Sequence variants of a minibinder against a LAGLIDADG homing endonuclease

The target is a homing endonuclease LAGLIDADG domain-containing protein from an unclassified Bradyrhizobium.

Target sequence: MLSVTDGDARHLAGMMDCFGQVGIQKNTMFVRFKTAYLDRLEVIRSILGTDQKPKGPFDNGGDSKRLQYELVLVGKELATLENLVTSRMLTNRRHAFRQTRDQLHKLRQRLGLSGKLKIARPEEM

Starting binder sequence: QEDIDQDEYFAAMDRISERLAKDGFLPFSLDLEFLDSDGKTGRITYTFYNPNGDEKVVTAPAERE

Co-folded model of the target and the binder:
Amino acid sequence: MLSVTDGDARHLAGMMDCFGQVGIQKNTMFVRFKTAYLDRLEVIRSILGTDQKPKGPFDNGGDSKRLQYELVLVGKELATLENLVTSRMLTNRRHAFRQTRDQLHKLRQRLGLSGKLKIARPEEM
Amino acid sequence: QEDIDQDEYFAAMDRISERLAKDGFLPFSLDLEFLDSDGKTGRITYTFYNPNGDEKVVTAPAERE
């Protein structure tokens, strides 16, 4: 059974504060960690116990910038990350999870405003 | 399933979301998928997770007029 210590959770929170990005793509919340240092992503993977593999390297097409790697978390790994880091983050970035979720909720209004849909009663599966 | 208007749909989803939030489930994705080639028959799917990674899914059939 995976166990995350308080020290590991604080380390994740620091990484979120420094280079974590919360966003939405295709109506799905995600967290992206992008860095030139692959070992930082391996630490994140190790703490969370995730099978998600880093992507990269990417050439950002810039001047002398280093090649970049990224790790993207969605679904259950994102939910676990949010729970571990939100109370431990030190910057205003801790609000990004709620702010991004608020954007997801506004999608319901877009469904109603963009066109006429007949919708049956929602059911929990 | 009887069709409902949009205000009733939003109210029902709010009630379900509030109940799920009491159990620690928060929404992470919303998908509208049309299941046929003419784009009229579909399904709205709202996916929730709790901190342990458990998944709950709320769906509603949808039809474009």

All structures and outcomes here are computed rather than measured, so real binding may differ.

Is F10Y a binder substitution we would regret ordering?

Prediction: Not really; binding is expected to stay about the same. In the binder's helix, F10 rests against target R108 and Q109. Tyrosine keeps that contact and hydrogen-bonds to their backbone, with no evident benefit. The starting design remains the parent sequence, on which the next variant is built.

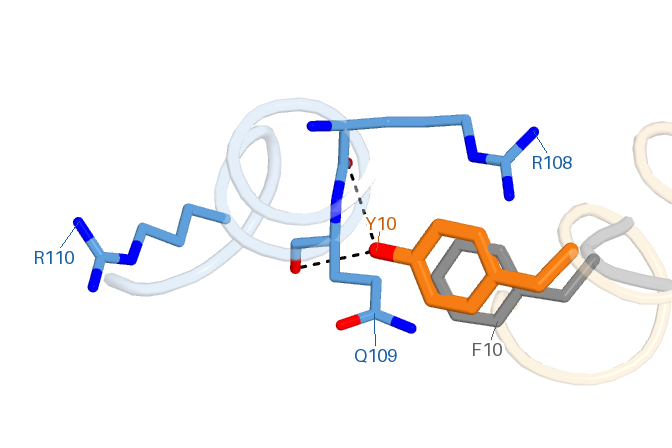
F10Y beside target R108 and Q109, with the old side chain gray, the new one orange and target residues blue. Here and below, any dashes link polar atoms that lie close in one sampled model; the text counts only contacts that most of the models share.

Would you expect Y9N+L32I+Y49E to help this binder engage the target?

Prediction: No, it should hinder engagement. In the parent sequence, helix residue Y9 meets target I119 and P122, first-strand L32 meets target L111, and second-strand Y49 meets target G75 and K76. The variant cannot be placed reliably. Losing two aromatic surfaces may be costly, but no single substitution can be blamed.

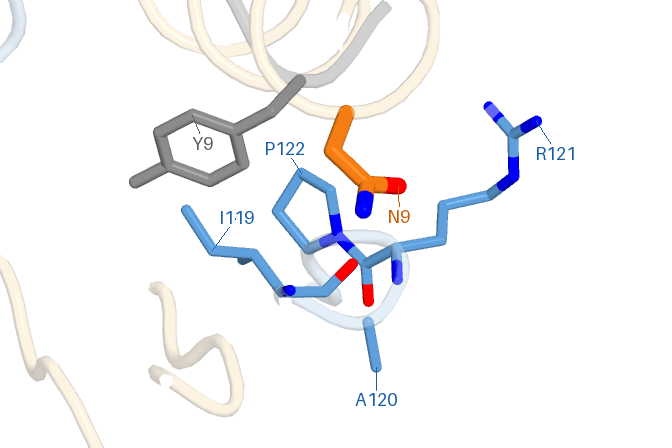
Y9N with target I119 and P122.

Is Q6M+L20V+L32V an improvement on the parent sequence?

Prediction: No, a large step backward, with no dependable bound structure. In the binder's helix, Q6 hydrogen-bonds to the backbone of target G112, and L20 grazes target E124. Methionine cannot donate that bond, and two shorter valines may loosen the fold or the contact with target L111.

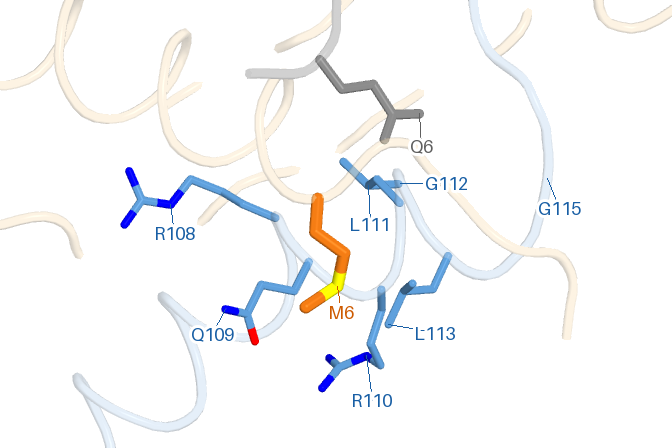
Q6M near target L111, G112 and L113.

Would we be sorry to have ordered E8Y?

Prediction: Probably; modelled binding gets much worse. Binder E8 reaches from the helix to form a salt bridge with target R121. Tyrosine removes the charge and adds a bulky ring, and with the variant's placement uncertain, either could be responsible.

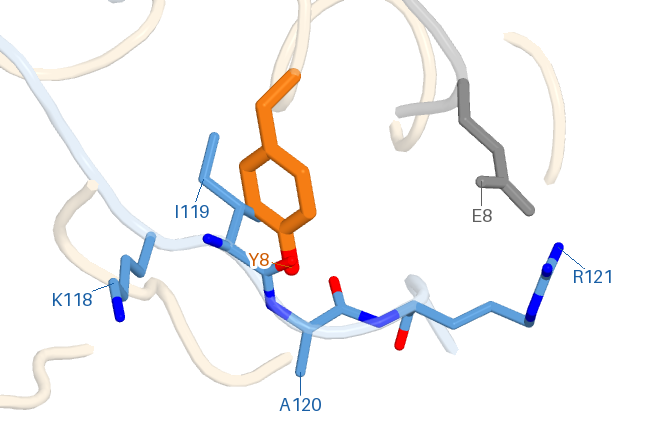
E8Y alongside target K118 through R121.

Should Y9F help the binder engage?

Prediction: No, engagement seems unaffected. Phenylalanine still covers target I119 and P122, which suggests that the hydroxyl is dispensable here. Binder Q6 loses its hydrogen bond to target G112 at no apparent cost.

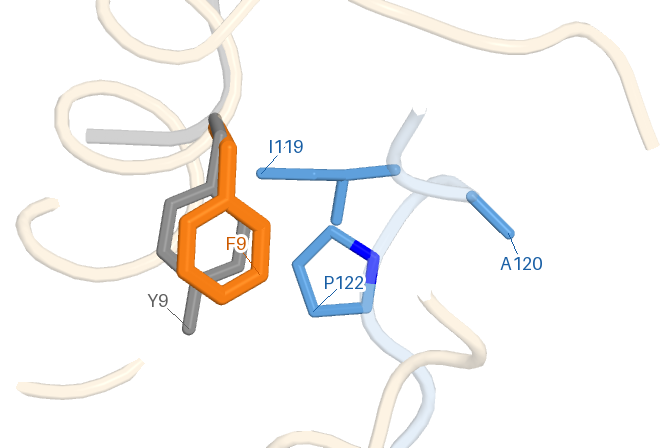
Y9F with target I119, A120 and P122.

Does D14L+Y49I+A62M improve on the parent sequence?

Prediction: No, it falls far behind. Binder D14, in the helix, pairs with target R108, binder Y49 lies against target G75 and K76, and binder A62, in the third strand, skims target K118 and I119. Lost charge, a lost ring or added bulk could each matter, but there is no trustworthy complex to inspect.

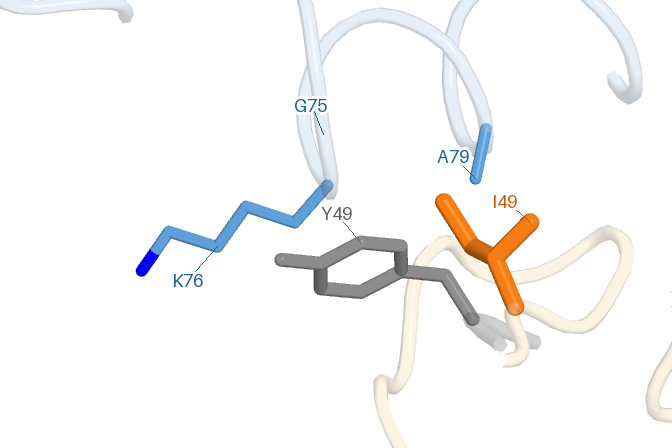
Y49I beside target G75, K76 and A79.

Would ordering I16G+R19P+L32F be cause for regret?

Prediction: Probably; computed binding is worse, and the binder's position becomes uncertain. Binder I16 normally touches target P122, while binder R19 forms a salt bridge with target E124. Glycine and proline may destabilize the helix that carries both, and phenylalanine may crowd target L111.

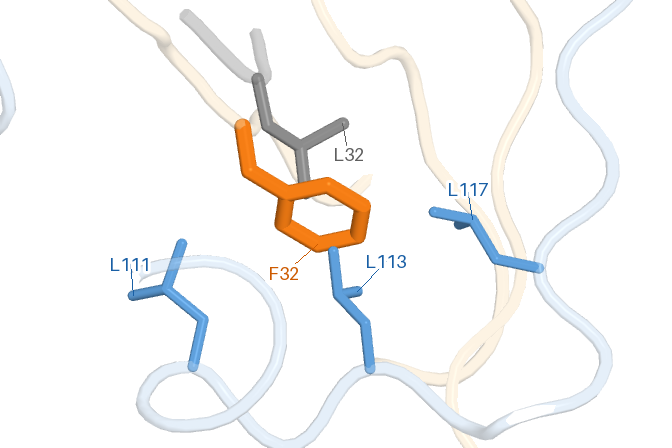
L32F with target L111, L113 and L117.

Do you expect F28N+F34L+R64K to aid engagement?

Prediction: No, engagement looks much the same. In the binder's first strand, N28 gives up the ring's contacts with target M29, L78, A79 and R101 but retains the backbone hydrogen bond to M29. Binder position 34 loses a faint contact with target L117, while third-strand K64 settles against it. Binder Q6 also loses its bond to target G112. Backbone pairing may suffice at position 28, or the changes may offset one another.

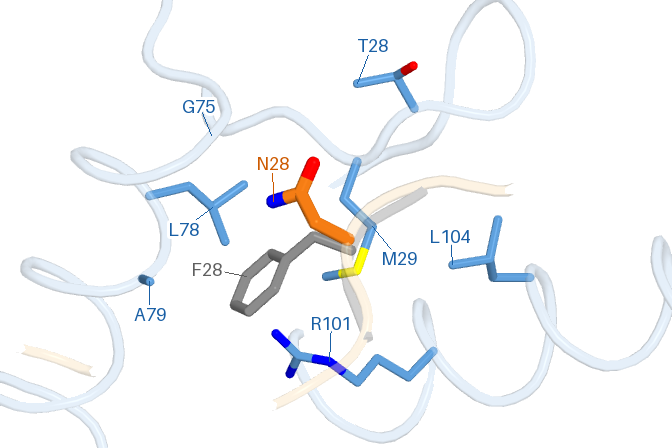
F28N among target M29, L78, A79 and R101.

Would you rank K56R above the parent sequence?

Prediction: No, roughly equal. K56, in the binder's third strand, forms a salt bridge with target E124, whereas arginine finds no lasting partner. That bridge seems to contribute little, and the starting design is still the parent sequence.

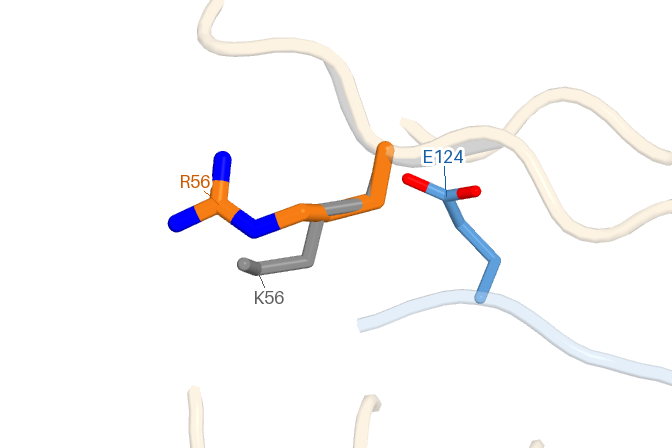
K56R and target E124.

Is L26H an order we would regret?

Prediction: No, it improves modelled binding. Leucine and histidine both lie against target R101 from the binder's first strand, so the local contact does not explain the gain. Farther away, binder I4 shifts from target A120 to I119, binder Q6 moves from target G112 to L117, and binder F10 reaches target L111. This variant becomes the parent sequence.

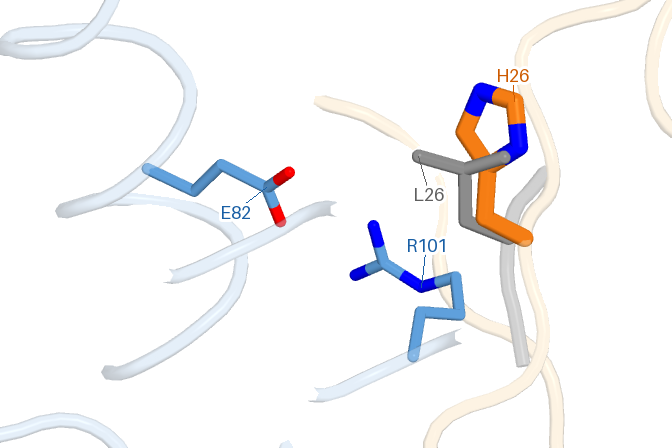
L26H near target E82 and R101.

Might D3W help the binder engage the target?

Prediction: Yes, it should help. In the binder's opening loop, D3 touches only target K118, while tryptophan spreads across K118, I119 and A120. Its broad ring probably covers this strand better than a small acid can. Binder Q6 gains a hydrogen bond to the backbone of target L117, binder R15 a salt bridge to target E124, and binder E63 packing against target K118, although binder I4 loses its packing against target I119. W3 is carried forward.

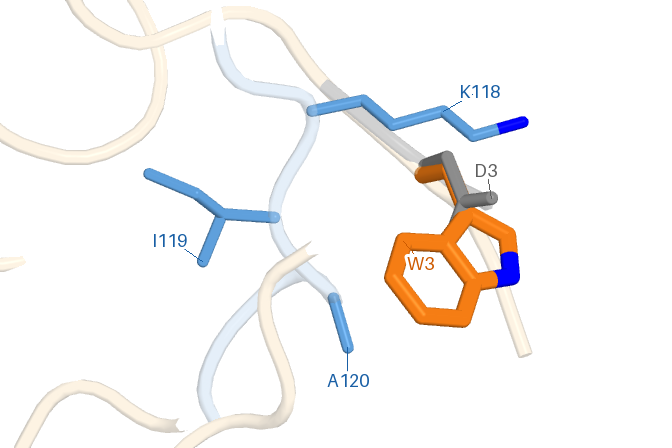
D3W with target K118, I119 and A120.

Is E63I a step up from the parent sequence?

Prediction: No, about level. E63, in the binder's third strand, meets target K118 through packing, a salt bridge and a backbone hydrogen bond. Isoleucine keeps only the backbone bond, which may be the part that matters. Binder F10 also slips off target L111. The parent sequence stands.

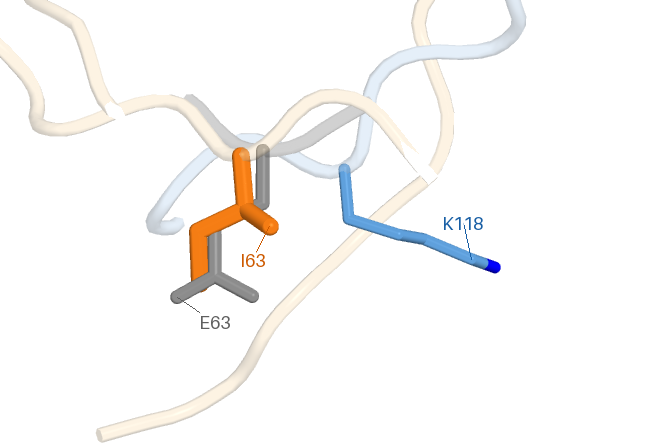
E63I beside target K118.

Would we regret ordering H26L+V58F+E63I?

Prediction: No, binding is expected to improve, and this becomes the parent sequence. Binder L26 still meets target R101, and binder I63 keeps just the backbone bond to target K118. In the binder's third strand, V58 grazes target P122, but F58 has no consistent target contact. Binder P51 gains a backbone hydrogen bond to target T80, while binder I44 leaves target I119. These contacts do not clearly explain the gain. Because E63I alone is neutral and H26L reverses a favorable substitution, V58F is a plausible contributor, but no variant isolates it.

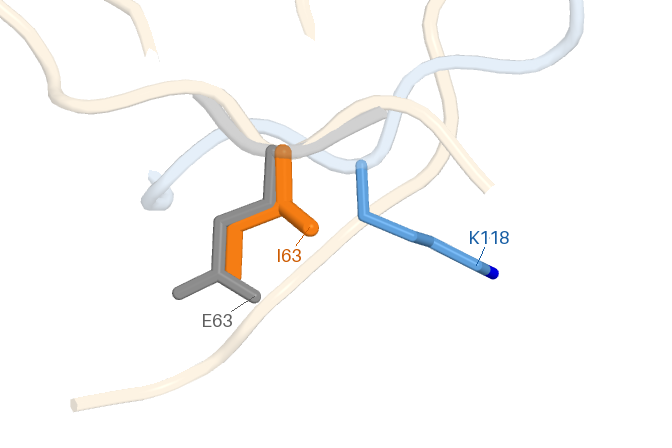
E63I, one of the three substitutions, with target K118.

Would you expect E8Q to strengthen engagement?

Prediction: No, it appears unchanged, and E8 stays. Glutamine trades the salt bridge to target R121 for a glancing touch. Binder A12 and L30 pick up target E124 and L111 respectively, while binder P51 loses its bond to target T80. The charge thus looks dispensable, and E8Y may have suffered from its ring, although its parent sequence was different.

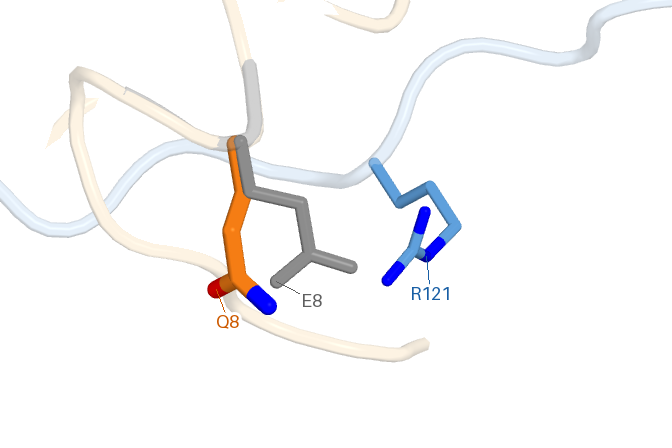
E8Q beside target R121.

Does R64Q outrank the parent sequence?

Prediction: No, they are roughly equal, so R64 is retained. This third-strand arginine hydrogen-bonds to the backbone of target S114 and rests against target S114 and L117. Glutamine also bonds to S114 and touches both, adding target G115, so a neutral polar side chain seems adequate. Binder L30 and I44 gain packing elsewhere, while binder F34 loses it.

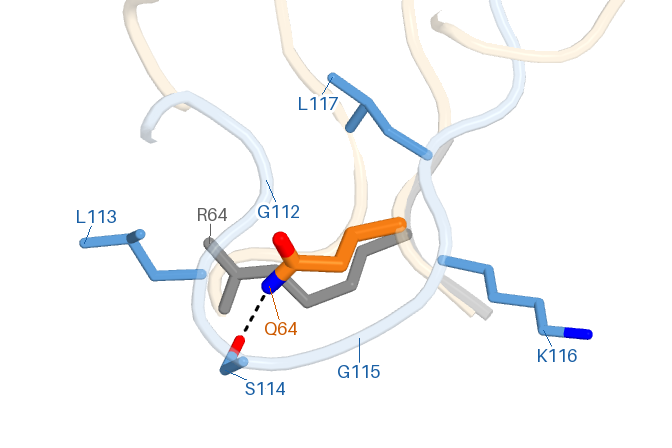
R64Q with target S114, G115 and L117.

Is S29Q+L30S+R64S something we would regret ordering?

Prediction: Probably; computed binding is far worse, and no reliable arrangement emerges. In the parent sequence's first strand, S29 lies against target T28 and L30 pairs backbones with target N27. Replacing leucine with serine may unsettle that strand, and binder S64 may be too short to reach target S114 and L117, but these effects cannot be separated.

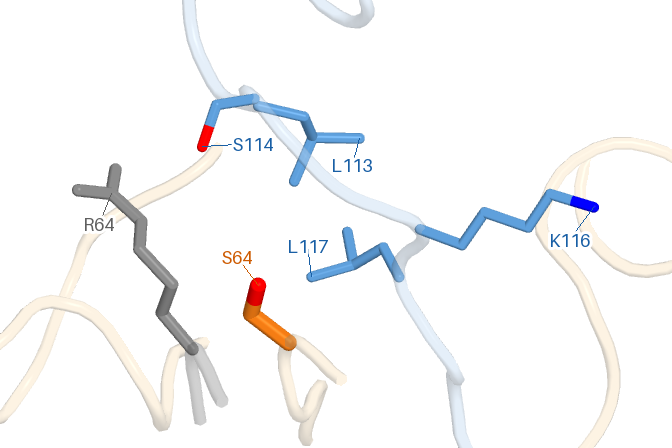
R64S near target S114, K116 and L117.

The best design overall is the starting sequence with D3W+V58F+E63I. It is predicted to be far better than the start, with a confidently modelled interface.

Final binder sequence: QEWIDQDEYFAAMDRISERLAKDGFLPFSLDLEFLDSDGKTGRITYTFYNPNGDEKVFTAPAIRE

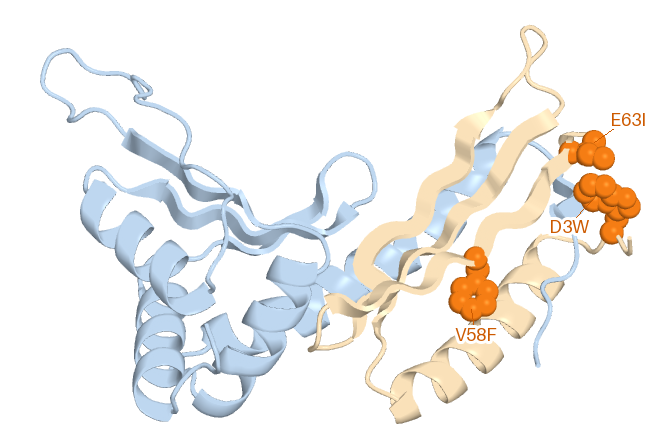
The whole final complex, with the target pale blue, the binder pale orange and side chains that differ from the start as orange spheres.

What, then, does this target want? The predictions favor backbone pairing in two places: binder E2, I4, P61, I63 and E65 along target K116 to R121, and binder F28 and L30 along target M29 and N27. Around that framework they favor tryptophan at binder position 3, covering target K118 to A120, and accept either phenylalanine or tyrosine at binder positions 9 and 10. F58 and I63 have support as improvements only in combination with the return to L26.

Individual salt bridges from binder positions 8, 56 and 63 appear optional, and position 64 accepts long polar side chains. The predictions argue against tyrosine at binder position 8. More tentatively, since these substitutions come in groups, they favor keeping glycine and proline out of the helix and preserving binder D14, L30, L32 and Y49.